Designing a nanobody against an Aeromonas homolog of phage protein VPDG_00122

The target is an Aeromonas protein homologous to phage protein VPDG_00122, possibly a single domain of it. The site spans several strands and their adjoining loops.

Target sequence: MAIPQVTYDLVIYRGDSKRIQMKFVNIDDQTGAEAPVDFTNLEVVLQARYQPDDLTPVFTLPWTLIGSAKNGIGYFTLNKTLSETLAAPYGTEKRASGVYDIQFWSKTDPEAAFSPVKGNWRVELDVTRKK

Starting nanobody: EVQLVESGGGVVQPGGSLRLSCAASGFSIRYYIAYWYRQAAGIERELIAAISLGGTEHYVDSVKGRFTISRDNSENTMYLQMNSLRAEDTGLYYCATRSGFGGFKQYTYWGQGTLVTVSS

Here is the predicted structure of the unmutated complex.
């Protein structure tokens, strides 16, 4: 079974606090069967940068599980302070976009790192949005 | 300009202790997974310890309970405390960091190594 890699872009609304909920599944290459990822021995982090080769991330978000680690479900929290720090209210000068990935790190095989999600992030100014 | 510099190696008797340091420059270690490897004569370099971004430690069985990996983000340095040293621990010790950017870009940075000799 394998976790598929996907590209997914994040839109961050300046001034909002929100949770980005995700469910991760393994897919059996032979049958197409899905099973939740078991996070018991995995650490998860989201790191965002302006450019892929930047050595310092713009922000880092920890993973919070929902229920059992075996359910494959959790979330990242984008708080209001972060989104307001990333962009000025009327900003064309301070760039509020870049790239990010989500990385899994195996506690039992620490050389086995995997990035199931990558994409672009950007901040939208002065809007209200639903989850 | 990324550098990792190991120090603290030397000659020690069996049962002794050493503390290895790995000083980083050109980047902040707080954003990277950190590793210690060792290479004994005639064998390939092996992972012995790792510490995650969240501070979770991993050890191979041969050093578990005797070695402790740690890091000090304010000094931009990671450490390997080695206790109850055995002759089998003799080797060249390397620190390494690996970026968490496997989706876009993956970097492994290596130090030059520091020699540990355990002999009576």
């Amino acid at each position: 079974m394998a976790i598929p890699q996907v590209t997914y872009d994040l839109v961050i609304y300046r001034g909002d606090s929100k949770r980005i909920q995700m469910k991760f599944v393994n897919i059996d290459d032979q049958t197409g069967a899905e099973a939740p990822v078991d996070f018991t021995n995995l650490e998860v982090v989201l790191q965002a940068r302006y450019q892929p080769d930047d050595l310092t991330p713009v922000f880092t978000l920890p993973w919070t599980l929902i229920g059992s680690a075996k359910n494959g479900i959790g979330y990242f929290t984008l708080n209001k302070t972060l989104s307001e720090t990333l962009a000025a209210p009327y900003g064309t000068e301070k760039r509020a976009s870049g790239v990010y990935d989500i990385q899994f790190w195996s506690k039992t095989d620490p050389e086995a790192a995997f990035s199931p999600v990558k994409g672009n992030w950007r901040v939208e100014l002065d809007v209200t949005r639903k989850k | 300009e990324v550098q990792l510099v190991e120090s603290g190696g030397g000659v020690v008797q069996p049962g002794g202790s050493l503390r290895l340091s790995c000083a980083a420059s050109g980047f902040s270690i707080r954003y990277y997974i950190a590793y210690w490897y060792r290479q004994a004569a005639g064998i390939e370099r092996e992972l012995i310890a790792a510490i995650s971004l969240g501070g979770t430690e991993h050890y191979v069985d041969s050093v578990k309970g005797r070695f402790t990996i740690s890091r000090d983000n304010s000094e931009n340095t990671m450490y390997l405390q080695m206790n109850s040293l055995r002759a089998e621990d003799t080797g060249l010790y390397y620190c390494a960091t690996r970026s968490g950017f496997g989706g876009f870009k993956q970097y492994t940075y290596w130090g030059q190594g520091t020699l540990v000799t355990v002999s009576s």

All structures and outcomes here are computed from models of the interface, not measured. Numbering runs sequentially along each chain, without an antibody scheme. Every substitution is in the binder and is made on the baseline, the best design so far, initially the starting nanobody.

Problem: What is the likely effect of G100Y, G102E and F104W in CDR3?

Solution: Likely no real change. Y100 gains contact with target Q103 and A113, while E102 only grazes target P52. W104 keeps target K118 but gives up P52, V99 and Y100, so gains and losses may cancel.

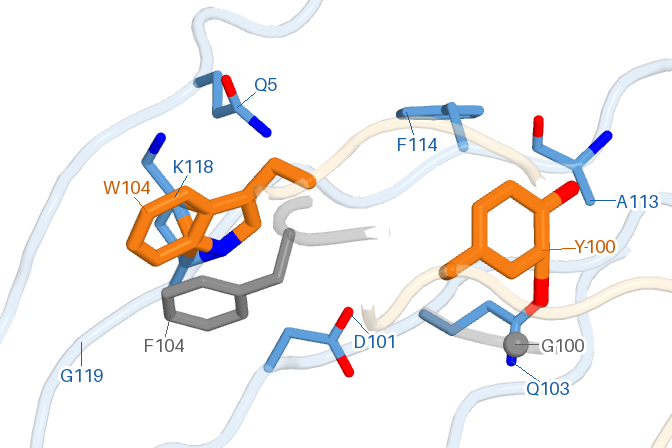
F104W and G100Y near target Q103, A113 and K118, with old side chains gray, new ones orange and target residues blue. Dashes in these pictures mark polar contacts in a single prediction; the discussion ignores those that don't recur across predictions.

Problem: How would A50L and T56E in CDR2, with F104Y, change the interaction?

Solution: They are predicted to weaken it greatly. The variant cannot be placed reliably, so its contacts offer no explanation. In the baseline, A50 lies against target P110 and T56 hydrogen-bonds to target E43, making crowding and charge repulsion plausible but unproven causes.

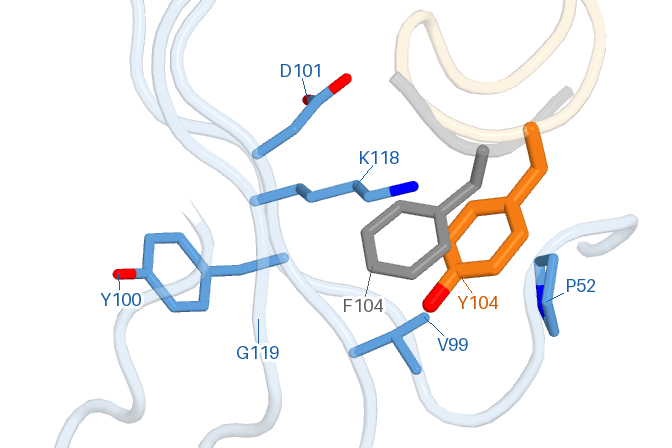
F104Y with target P52, V99, Y100 and K118.

Problem: Does T56S give the target a stronger partner?

Solution: No, a predicted equivalent. Serine keeps the hydrogen bond to target E43. Threonine's additional contacts with target W105 and K107 disappear, apparently at little cost.

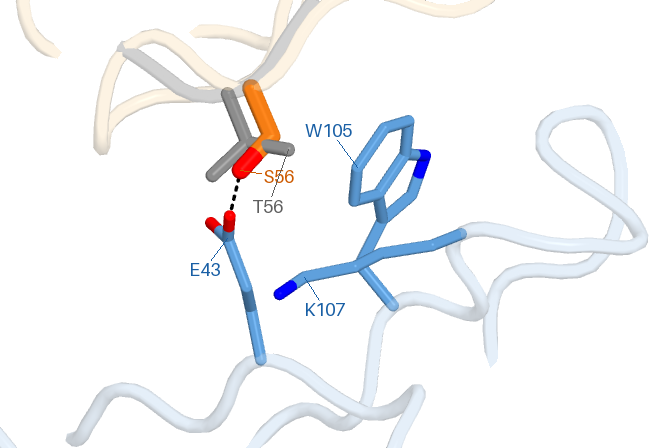
T56S with target E43, W105 and K107.

Problem: With Y31F and I33V in CDR1 and S52G in CDR2, does the binder hold on differently?

Solution: Not really, in the prediction. F31 keeps its backbone bond to target Q47, and V33 still meets target W105. Serine's bond to target E43 is lost, but the backbone of binder residues 53, 54 and 56 now bonds there, perhaps compensating.

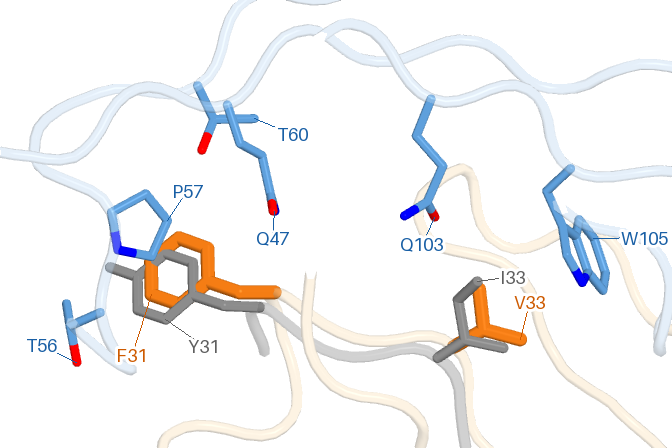
Y31F and I33V with target Q47, P57 and W105.

Problem: How does the Y32F, G100D, G103Y variant bind compared with the baseline?

Solution: It is predicted to bind about equally. Lacking a hydroxyl, F32 trades a hydrogen bond to the target L55 backbone for nonpolar contact. Y103 reaches target K118, D100 hardly engages, and binder Y31 loses its bond to target Q47.

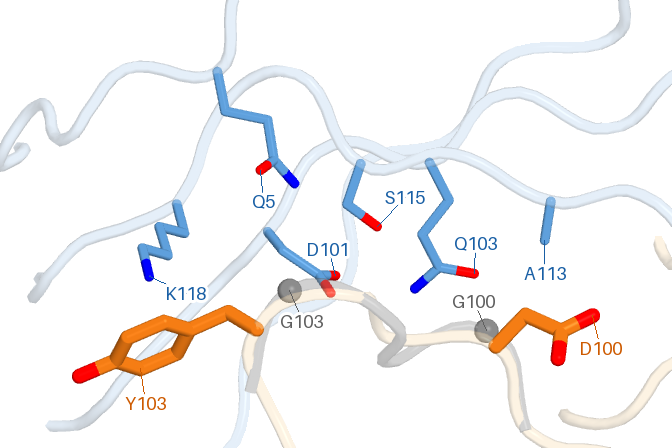
G103Y and G100D with target D101, Q103 and K118.

Problem: Does G100N leave binding better or worse?

Solution: Neither; predicted binding is about equal. Where glycine only skims the surface, N100 makes a backbone hydrogen bond to target Q103, which seems insufficient alone.

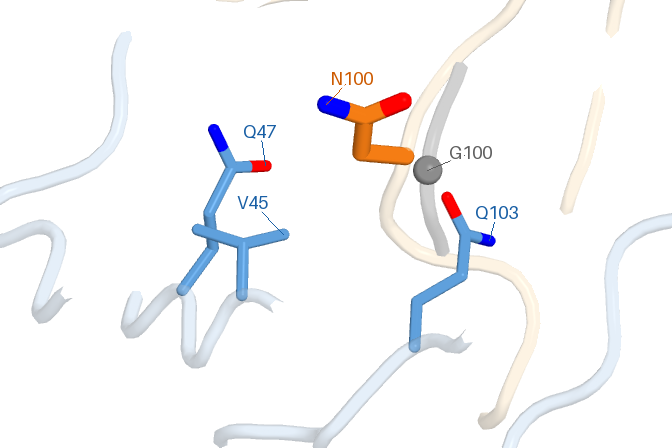
G100N with target V45, Q47 and Q103.

Problem: What is the likely effect of G102A?

Solution: Likely no real change. A glancing contact with target D101 becomes a backbone hydrogen bond, but a methyl group offers little new surface to bury.

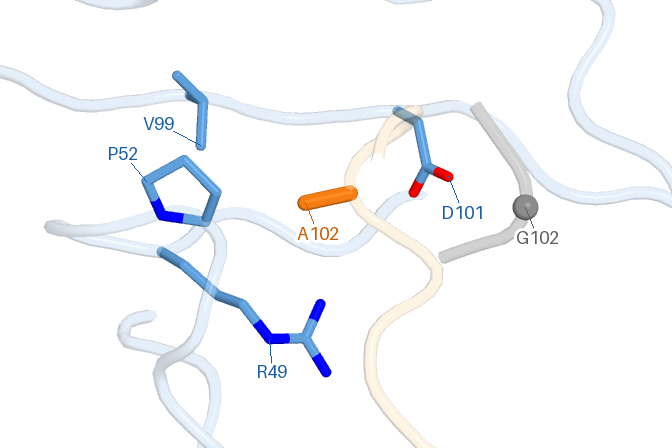
G102A near target R49, V99 and D101, with the old binder overlaid on the new pose.

Problem: How would S52G, R98K and G103Y change the interaction?

Solution: They likely would not change it. K98 preserves arginine's bond to the target E111 backbone, and Y103 rests against target V99 and K118. Target E43 loses its serine partner but bonds to the backbone of binder L53.

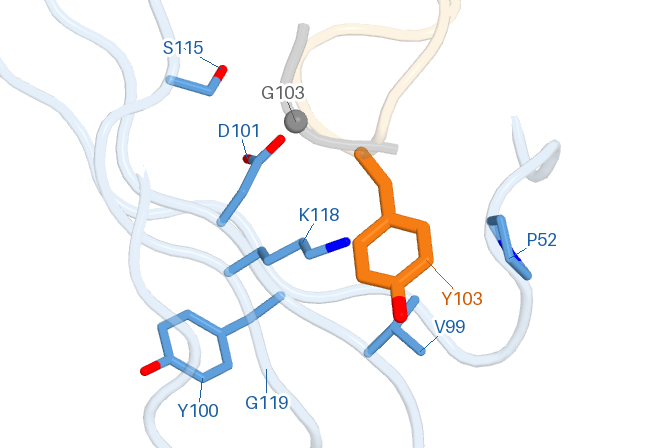
G103Y with target V99, D101 and K118.

Problem: Do H58Y in CDR2 and S99D and K105R in CDR3 make a stronger partner?

Solution: Yes, a predicted stronger partner, which becomes the baseline. Y58 exchanges histidine's bond to the target K107 backbone for contact with T108, while keeping P110. D99 forms a salt bridge with target R49, which serine could not. R105 keeps lysine's contact with target D53, adds P52 and bonds to the D53 and D54 backbones, despite approaching the like-charged R49. No single substitution can take the credit.

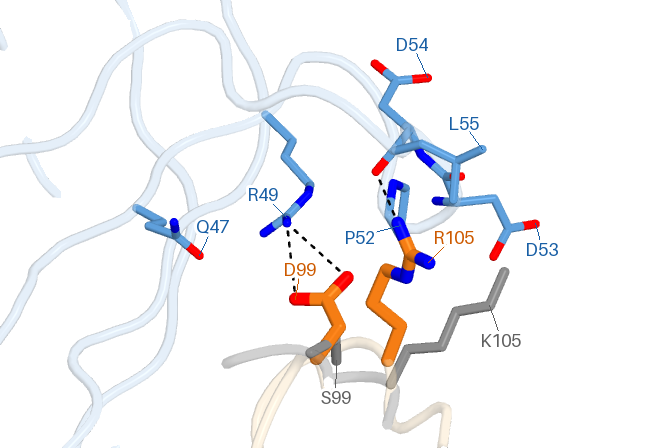
K105R and S99D with target R49, P52, D53 and D54.

Problem: With G54L in CDR2, does the binder hold on differently?

Solution: Yes, it is predicted to hold better, and L54 is carried forward. Glycine scarcely reaches target E43, whereas leucine lies against it. The likely benefit is buried surface, since even glutamate has a nonpolar stem.

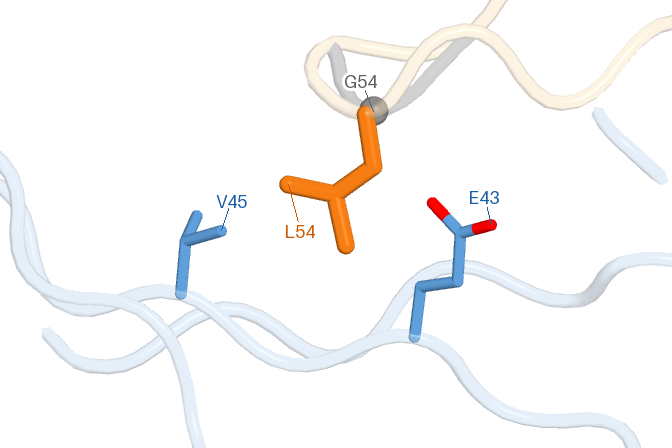
G54L with target E43 and V45.

Problem: How does the S52Y, R98K, G100L variant bind compared with the baseline?

Solution: Predicted binding is about the same, so the baseline stays. Y52 replaces serine's bond to target E43 with one to the S106 backbone and spreads across E43, W105, K107 and P110. L100 covers target Q103, W105, A113 and F114, and K98 keeps the target E111 bond. Some contacts elsewhere vanish, but the contacts do not clearly explain the tie.

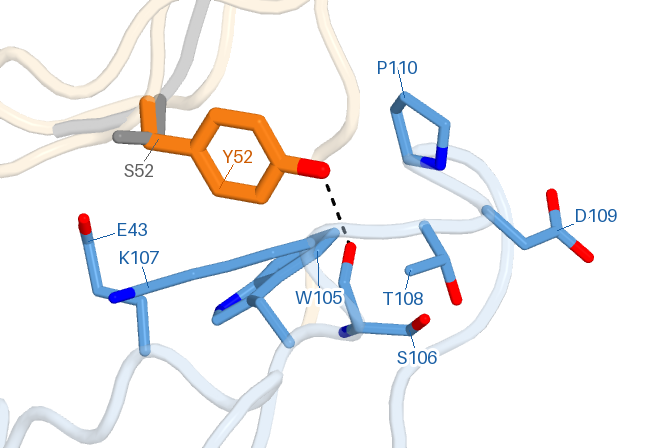
S52Y with target E43, W105, S106, K107 and P110.

Problem: Do F27H, Y35V and S52N leave binding better or worse?

Solution: Worse, by prediction. H27 still meets target L55, and N52 still bonds to target E43, though it leaves W105. V35 loses both the ring contact and the hydrogen bond that tyrosine makes with target P110, a plausible cause that this variant does not isolate.

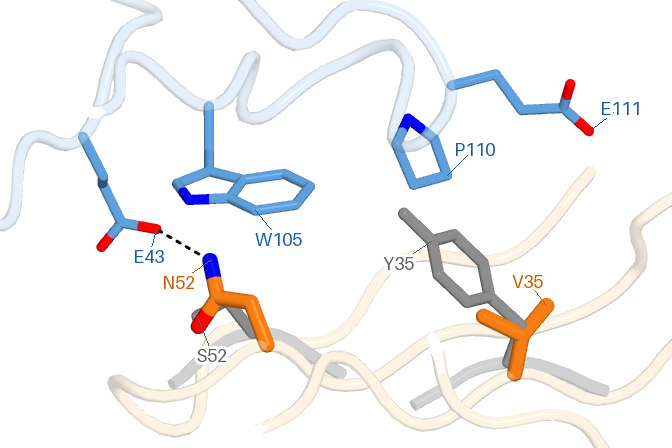
S52N and Y35V with target E43, W105 and P110.

Problem: What is the likely effect of G26S, L53I and G103L?

Solution: Likely no real change. S26 remains peripheral. L103 gains contact with target Q5 and K118, possibly offset by I53 drawing away from target V45 and binder F101 losing a backbone bond to target S115.

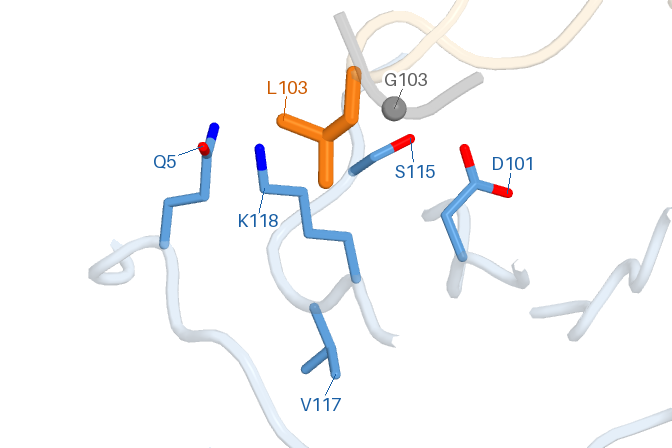
G103L with target Q5, S115 and K118.

Problem: How would Y58M, R98N and F101W change the interaction?

Solution: They are expected to weaken it. M58 keeps target P110 but loses T108, the shorter N98 no longer reaches the target E111 backbone, and W101 loosens phenylalanine's contacts with target Q103, A113 and S115. Any of these losses could contribute.

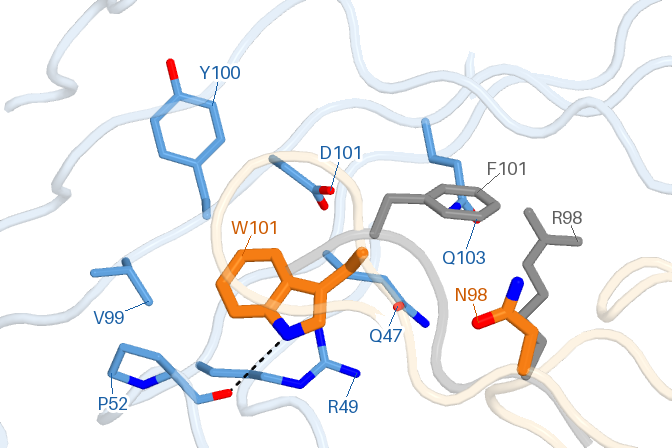
F101W and R98N with target R49, D101 and Q103.

Problem: Does Y31D give the target a stronger partner?

Solution: No, a predicted equivalent. Contact with target T56 goes, but contact with P57 and the backbone bond to Q47 remain. As with F31, this suggests the main chain matters more here than the side chain.

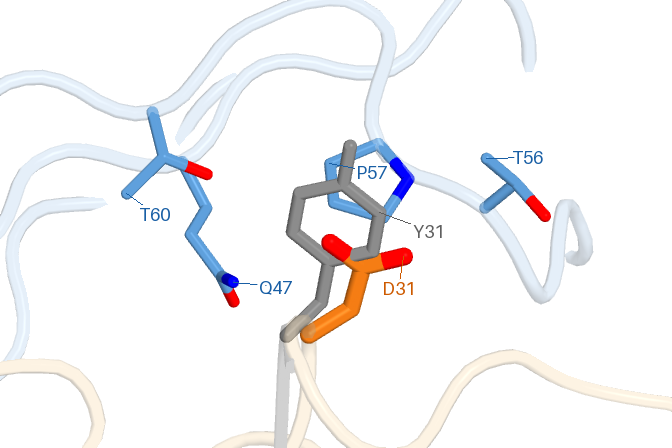
Y31D with target Q47, T56 and P57.

Problem: With Y32I, Y58M and D99Q, does the binder hold on differently?

Solution: Yes, its modelled hold weakens. I32 loses tyrosine's bond to the target L55 backbone, and M58 again misses target T108. Q99 touches target L55, replacing an aspartate that only brushes target R49 in this baseline, so a broken salt bridge is a doubtful explanation.

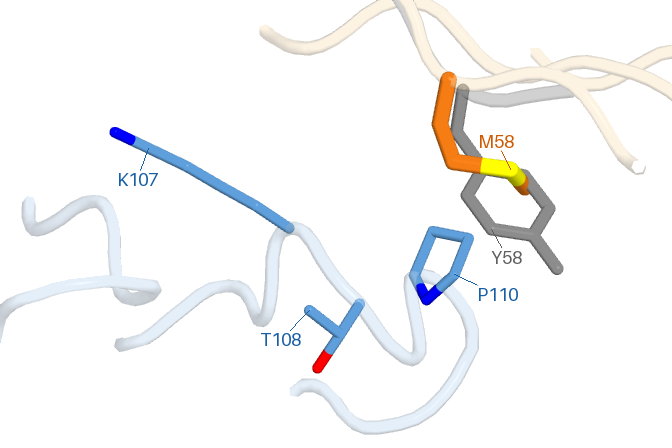
Y58M with target K107, T108 and P110.

Problem: How does the S52Y, L53K, G100L variant bind compared with the baseline?

Solution: It is predicted to bind more tightly and becomes the baseline. Y52 again spreads around target W105 and bonds to the S106 backbone, while L100 meets target W105 and A113. K53 trades leucine's contact with target V45 for hydrogen bonds to Q47 and Q103, and lies along W105. Lysine's long stem and polar tip seem suited to this mixed surface. Binder Y32 also gains a bond to target R49.

The earlier tie with S52Y and G100L points toward K53 as the difference, but that variant also carries R98K, so keeping arginine may matter too.

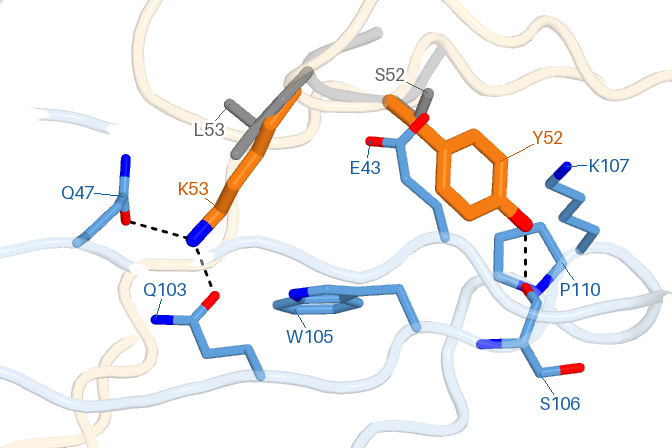
S52Y and L53K with target E43, Q47, Q103 and W105.

Problem: Does Y58V leave binding better or worse?

Solution: Worse, by prediction. Valine touches target K107 and P110 but loses T108, and binder Y32 loses its bond to target R49. The returning salt bridge between binder D99 and target R49 does not rescue the variant. This lone substitution suggests that a broad ring suits the target loop better than a short branched side chain.

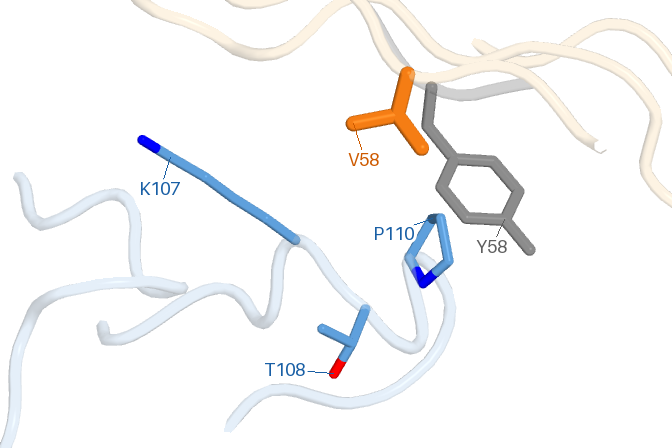
Y58V with target K107, T108 and P110.

The best design carries S52Y, L53K, G54L, H58Y, S99D, G100L and K105R. It is predicted to bind far better than the starting nanobody, with a confidently modelled interface.

Final sequence: EVQLVESGGGVVQPGGSLRLSCAASGFSIRYYIAYWYRQAAGIERELIAAIYKLGTEYYVDSVKGRFTISRDNSENTMYLQMNSLRAEDTGLYYCATRDLFGGFRQYTYWGQGTLVTVSS

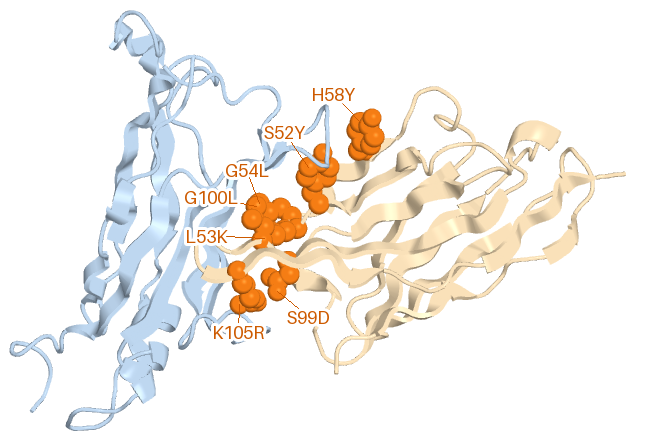
The final complex, with the target pale blue, the binder pale orange and side chains that differ from the start as orange spheres.

The predictions favor a binder that surrounds target W105 and the loop through P110 and E111. On the binder, single substitutions support leucine at 54, against target E43, and tyrosine at 58, against target T108 and P110. Tyrosine at 52, lysine at 53 and leucine at 100 are favored as a group, while aspartate at 99 and arginine at 105 are supported only alongside Y58. Binder Y32, Y35 and a long basic side chain at 98 bond to the target backbone and appear worth keeping, although a variant with F32 is tolerated.

The predictions disfavor valine at binder position 58, combinations that put methionine there or shorten 32, 35 or 98, and especially A50L, T56E and F104Y together. Binder position 31 tolerates varied side chains, while the larger residues tried at 102 and 103 bring no evident gain.